# Side-chain replacements in a minibinder against archease

The target is archease from Amycolatopsis.

Target sequence: MGRSGQGPVLKQNARGARRVVHDADLRIEAWGPTREACLAEAVRALVESFVRARPTGVCAAWWFEAGGSTGGSVLVALLDGVVAMMRTRSRIPVTVEGVVVDGSMVGLRCQITDLGAVIPAGAIPKGVSRREVRCERTERGWRCAARIDV

Starting binder: MRLLKKVKLPKTPRLLKVKRDLKKYGGKAAIPVEVNGKRLIVYVDLNKEEIEIFPSQGMEGVEVTDEEIEEIKEKILDRLEKIAEVLKKLEQ

Backbone model:
């Protein structure tokens, strides 16, 4: 670090995510003011990378839950759950809201639709890397990152 | 990914209460569970009073024993009760 006067000129968004394609893998970075908001943004980013158009079919309410001993393990559990839902049940979340459950447990309230009702933008992801996952508190909130195998 | 097991939840007053409490929230859930180092994803359908157990990513070769399945059922009911408590509080 080391340069004063180089700080942000514009305020940062309180939550958001970005996706970076590198060597055919997808890297997701997300942030938010709370841990559950950050995790929800990561899930949204994953879904948005594979959906070209908003679905118009029937949605069902589902609860998705994750916990773990580390922030990274919680993120992996959530993303694994979404990938598994897509691959084994042909379902995809179209809305995601993060909810604190207890201690280290985070829930997602989701509206879920049939994968066949969406217009895909790419192949269903194969999985989530465990060695490059982070979910950590920052000075201004929470930040996480994960690599998705496509 | 392959289905490891599909089982009915015991039809007890405990299950019936959870089913009632979660009815307006869809009665469906995806809950990660760990037993004996095995990471699993459990899909719950309270309308059918069933769970379906799948391995999480990286656990493709695991199997579950009858004893582990009973532990999973208990963990699922514990989580569903907590989820119901949380969702009721969010409604005011």
């Amino acid at each position: 670090m080391g340069r004063s006067g180089q700080g942000p000129v514009l305020k940062q968004n309180a939550r958001g995510a970005r996706r970076v394609v590198h060597d055919a893998d997808l890297r997701i970075e997300a942030w938010g003011p709370t841990r559950e908001a950050c995790l929800a943004e990561a899930v949204r980013a994953l879904v948005e990378s594979f959906v070209r158009a908003r679905p118009t079919g029937v949605c069902a309410a589902w609860w998705f839950e994750a916990g773990g001993s580390t922030g990274g393990s919680v993120l992996v559990a959530l993303l694994d759950g979404v990938v598994a839902m897509m691959r084994t049940r042909s379902r995809i979340p179209v809305t995601v809201e993060g909810v604190v459950v207890d201690g280290s447990m985070v829930g997602l309230r989701c509206q879920i639709t049939d994968l066949g009702a969406v217009i895909p933008a790419g192949a269903i992801p194969k999985g989530v890397s465990r060695r490059e996952v982070r979910c950590e508190r920052t000075e201004r909130g929470w930040r996480c990152a994960a690599r998705i195998d496509v | 990914m392959r289905l490891l097991k599909k089982v009915k939840l015991p039809k007890t007053p405990r299950l019936l209460k959870v089913k009632r409490d979660l009815k307006k929230y869809g009665g469906k859930a995806a809950i990660p569970v760990e037993v004996n180092g095995k990471r699993l994803i459990v899909y719950v359908d309270l309308n059918k009073e069933e769970i379906e157990i799948f391995p999480s990513q990286g656990m493709e070769g695991v199997e579950v024993t009858d004893e582990e399945i009973e532990e999973i059922k208990e963990k699922i009911l514990d989580r569903l009760e907590k989820i119901a408590e949380v969702l009721k509080k969010l409604e005011q």

All structures and binding effects here are computed from modelled interfaces, not measured.

## Proline 10 to glutamate

The binder's Pro10 sits in a loop, with no steady target contact. Would glutamate be expected to raise or lower binding?

Neither, most likely. Glu10 also makes no lasting contact, so the starting design remains the baseline.

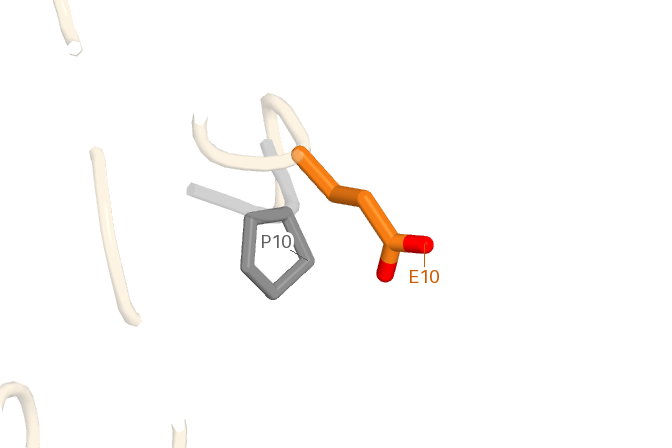
Proline 10 to glutamate, old side chain gray and new orange, with no target residue (otherwise blue) near enough to draw. In every panel, a dashed line is a polar contact in that particular model; the description keeps to bonds found in a majority of the models.

## Alanine 30 to threonine

Ala30, on the binder's second strand, forms backbone hydrogen bonds with the target's Trp63 and Glu65 and rests against Phe64. Would threonine mature affinity?

Yes, the prediction improves, and this variant becomes the baseline. Thr30 keeps those contacts and adds a hydrogen bond to the target's Trp62. That bond probably helps, as may threonine's preference for strands.

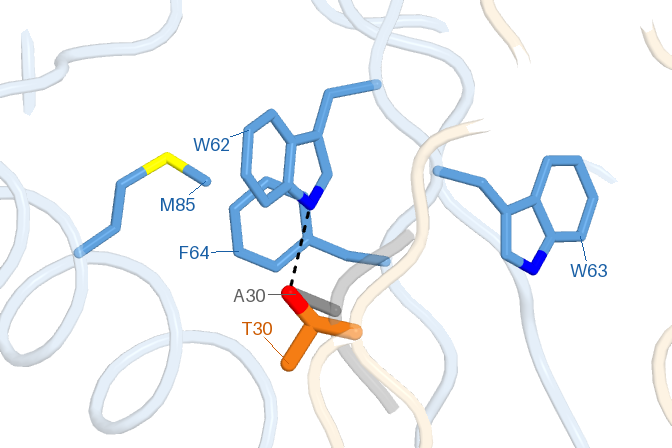
Alanine 30 to threonine, with the target's Trp62, Trp63, Phe64 and Met85.

## Lysine 28 to glutamate

On the same strand, Lys28 lies against the target's Trp62 and pairs its backbone with Trp63. What, does glutamate do to predicted binding?

Decline, and a steep one. Glu28 retains both contacts, so they do not explain the loss. The charge reversal may be responsible.

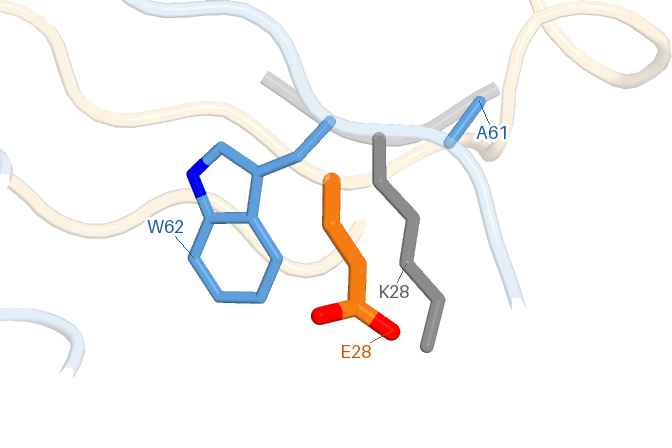
Lysine 28 to glutamate, beside the target's Ala61 and Trp62.

## Arginine 79 to isoleucine

Arg79, on the binder's second helix, forms salt bridges with the target's Glu65 and Asp102. Does isoleucine help, hurt or make no difference?

It hurts predicted binding badly, and the variant has no reliably modelled placement. A short hydrocarbon side chain cannot pair with acids, which likely costs the helix an anchor.

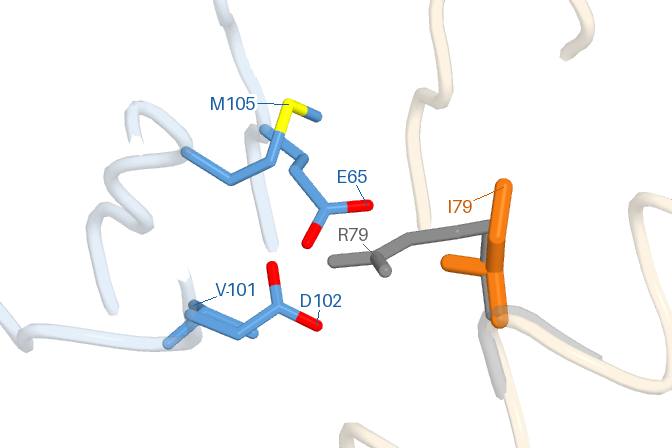
Arginine 79 to isoleucine, overlaid on the earlier pose, with the target's Glu65, Val101, Asp102 and Met105.

## Tyrosine 43 to phenylalanine

Tyr43, on the binder's third strand, leans on the target's Arg89. Is phenylalanine expected to enhance or reduce affinity?

It is expected to enhance it, and joins Thr30 in the baseline. Phe43 still meets Arg89 and also touches Ala84 and Met85 on the same target helix. Without its hydroxyl, the ring probably settles better into this largely nonpolar patch.

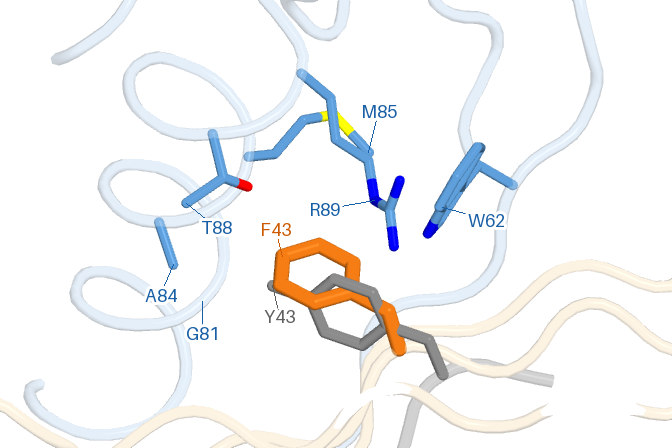
Tyrosine 43 to phenylalanine, among the target's Trp62, Ala84, Met85, Thr88 and Arg89.

## Arginine 79 to glutamate

In this baseline, the binder's Arg79 pairs with the target's Glu65 and brushes Met105. Would glutamate raise or lower binding?

Lower it sharply, by prediction, leaving the binder's position uncertain. The replacement brings a negative charge to an acidic patch, plausibly turning attraction into repulsion.

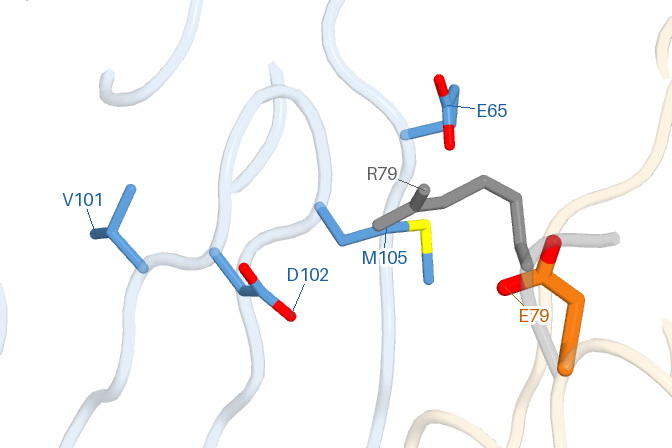
Arginine 79 to glutamate, with the target's Glu65, Val101, Asp102 and Met105.

## Arginine 79 to asparagine

Asparagine offers a neutral, polar replacement for the binder arginine that contacts the target's Glu65 and Met105. Would it count as affinity-maturing?

No, predicted affinity erodes severely. The binder docks differently, and Asn79 finds no steady partner. Polarity alone seems insufficient without arginine's reach and charge.

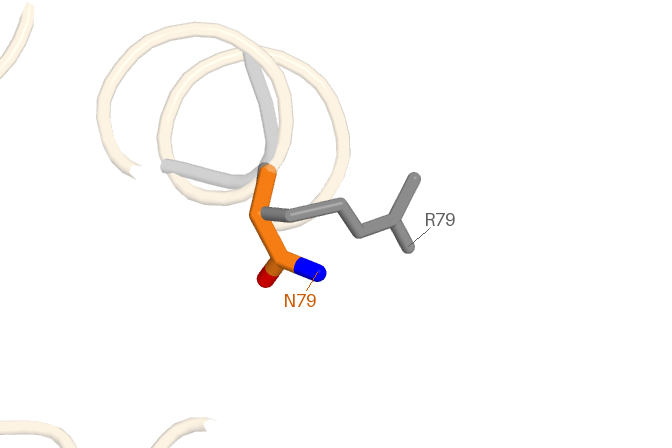
Arginine 79 to asparagine, with the old binder overlaid on the new pose and no target residue in range.

## Proline 32 to valine

Pro32, on the binder's second strand, sits against the target's Glu65, Ala66 and Ala77. Which word describes the predicted effect of valine?

Improvement, so Val32 enters the baseline. It still touches both alanines and gains a backbone hydrogen bond with Glu65, although the binder's Thr30 loses contact with the target's Gly81. Unlike proline, valine has a backbone NH to donate, which likely lets the strands pair further.

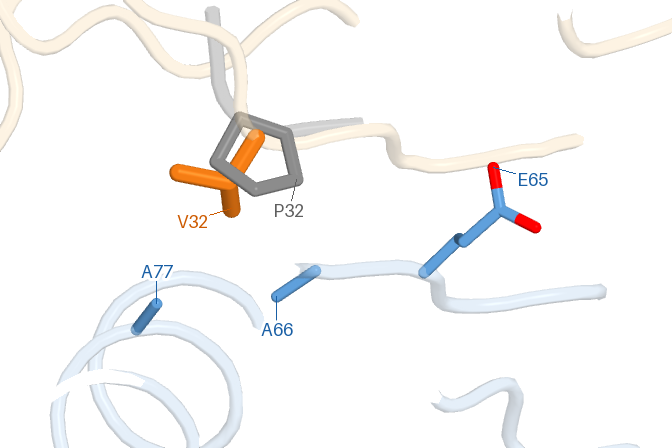
Proline 32 to valine, with the target's Glu65, Ala66 and Ala77.

## Glutamine 57 to arginine

Gln57, in a binder loop, touches the target's Gly127 and Val128. It hydrogen bonds to the Val128 backbone and, through its own backbone, to Asp80. Is arginine helpful, harmful or neutral?

Neutral in the prediction, so glutamine stays. Arg57 keeps the bond to Val128 and gains a salt bridge with the target's Asp149, but both it and the neighboring Ser56 lose their bonds to Asp80. Gains and losses may cancel.

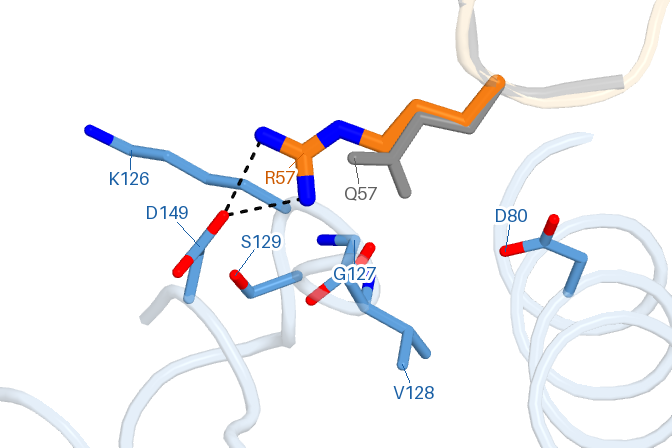
Glutamine 57 to arginine, near the target's Asp80, Gly127, Val128 and Asp149.

## Glutamine 57 to tryptophan

Tryptophan puts a large ring where the binder's Gln57 meets the target's Asp80, Gly127 and Val128. Should that enhance or reduce affinity?

It is expected to do neither, and the baseline stands. Trp57 lies along the target's Lys126, Gly127 and Val128, while the glutamine's hydrogen bonds and the one from Ser56 to Asp80 disappear. Packing apparently makes up for the polar contacts.

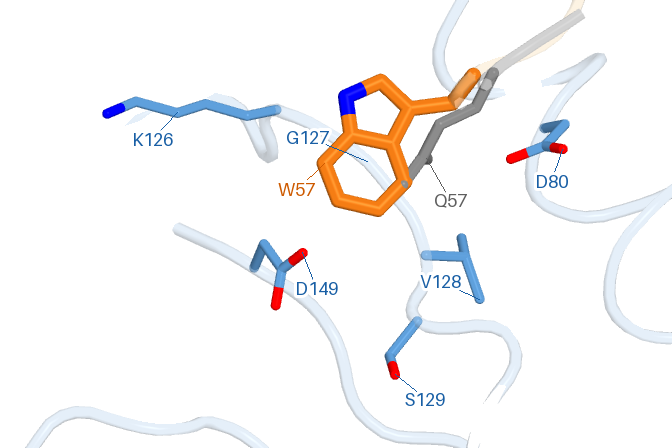
Glutamine 57 to tryptophan, near the target's Asp80, Lys126, Gly127 and Val128.

## Glutamate 52 to alanine

Glu52, on the binder's fourth strand, forms a salt bridge with the target's Arg89. Would alanine move binding up or down?

Predicted binding stays about level, and Glu52 is kept. Ala52 only grazes Arg89, suggesting that the bridge adds little, perhaps because water competes for both charges.

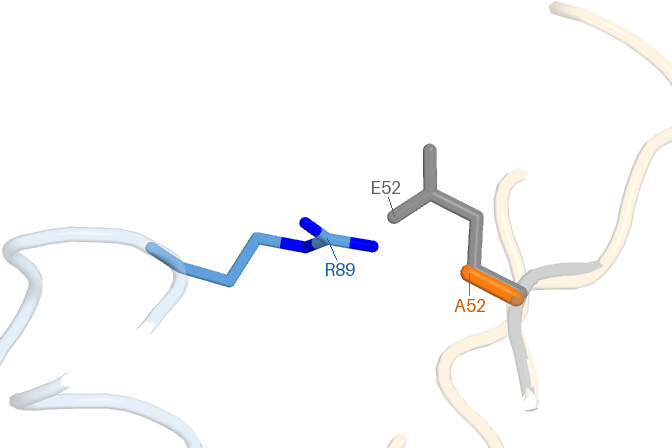
Glutamate 52 to alanine, opposite the target's Arg89.

## Lysine 82 to histidine

Lys82, on the binder's second helix, just skims the target's Val101 and Asp102. Would histidine mature affinity?

No, predicted affinity stays flat and the baseline is unchanged. His82 hydrogen bonds to the backbone of Val101, but a bond that may merely displace water need not bring a net gain.

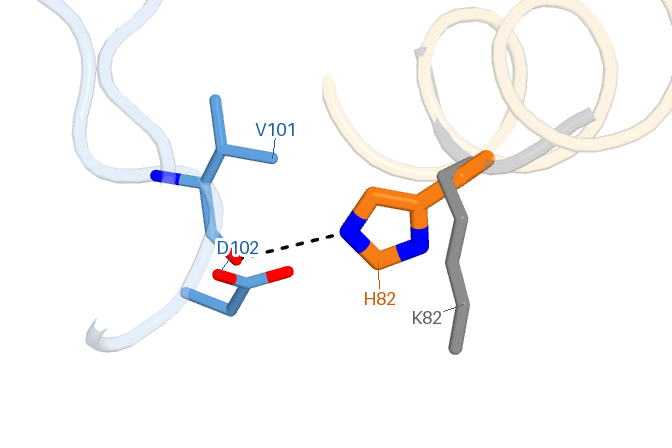
Lysine 82 to histidine, with the target's Val101 and Asp102.

## Alanine 29 to tyrosine

Ala29, within the binder's paired strand, nestles against the target's Trp63. How would one word sum up a tyrosine here?

Decline, predicted to be large. The binder shifts to another pose, where Tyr29 has no stable target contact. The ring is probably too bulky for the original space beside Trp63.

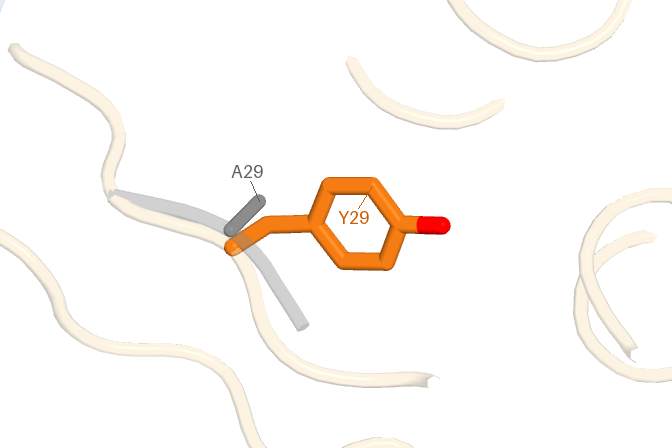
Alanine 29 to tyrosine, with the old binder overlaid on the new pose and no target residue nearby.

## Arginine 79 to lysine

The binder's Arg79 now bridges the target's Glu65 and Asp102 and touches Met105. Does lysine, with the same charge, help, hurt or do neither?

It hurts predicted binding, though less than the other replacements here, so arginine stays. Lys79 holds only Glu65, while the binder's Lys82 picks up Asp102 and Thr30 regains Gly81. Positive charge seems to do part of the job, but arginine's broad guanidinium group likely spans the acids better.

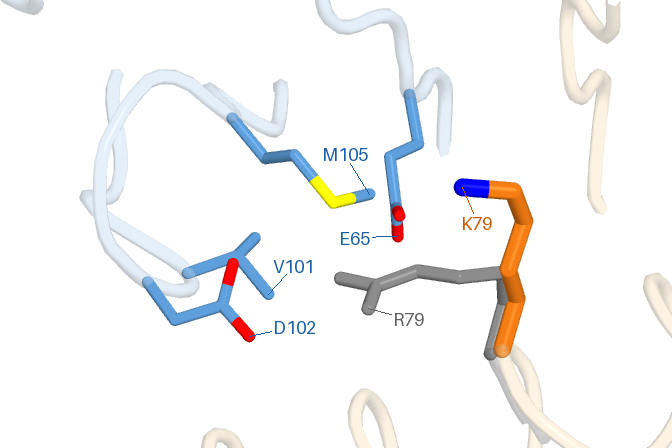
Arginine 79 to lysine, with the target's Glu65, Val101, Asp102 and Met105.

## Serine 56 to aspartate

Ser56, in a binder loop, hydrogen bonds to the target's Asp80. Is aspartate expected to be enhancing or reducing?

Neither, by prediction, so serine remains. Asp56 gains a salt bridge with the target's Arg130 but presses against the like-charged Asp80, and the effects plausibly offset each other.

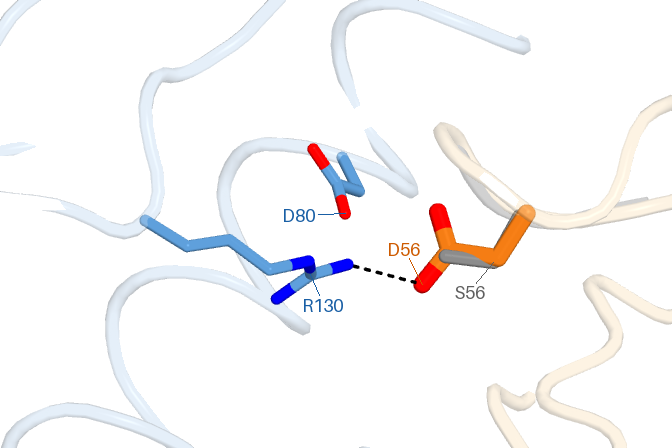
Serine 56 to aspartate, with the target's Asp80 and Arg130.

## What this target wants

The best design combines alanine 30 to threonine, tyrosine 43 to phenylalanine and proline 32 to valine. It has a confidently modelled interface and is predicted to bind far better than the starting design.

Final binder: MRLLKKVKLPKTPRLLKVKRDLKKYGGKATIVVEVNGKRLIVFVDLNKEEIEIFPSQGMEGVEVTDEEIEEIKEKILDRLEKIAEVLKKLEQ

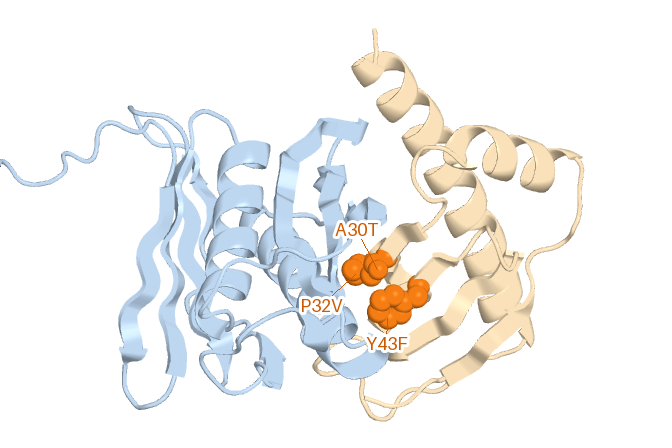
The final complex, target pale blue and binder pale orange, with changed side chains as orange spheres.

The predictions favor a binder strand paired with the target's Trp63 and Glu65. Along it, they prefer lysine at 28, a small side chain at 29, threonine at 30 to reach Trp62, and a residue such as valine at 32 with a free backbone NH. Off the strand, they favor a nonpolar ring at binder position 43 against the target's Ala84, Met85 and Arg89, and arginine at 79 facing Glu65 and Asp102.

The binder's Ile83, Val86, Leu87 and Leu90 add nonpolar contacts with the target's strands, though their importance is untested. Binder positions 10, 52, 56, 57 and 82 tolerate the replacements tried without clear gain. The predictions argue against glutamate at 28, bulk at 29, proline at 32, and giving up Arg79, especially for a neutral or acidic side chain.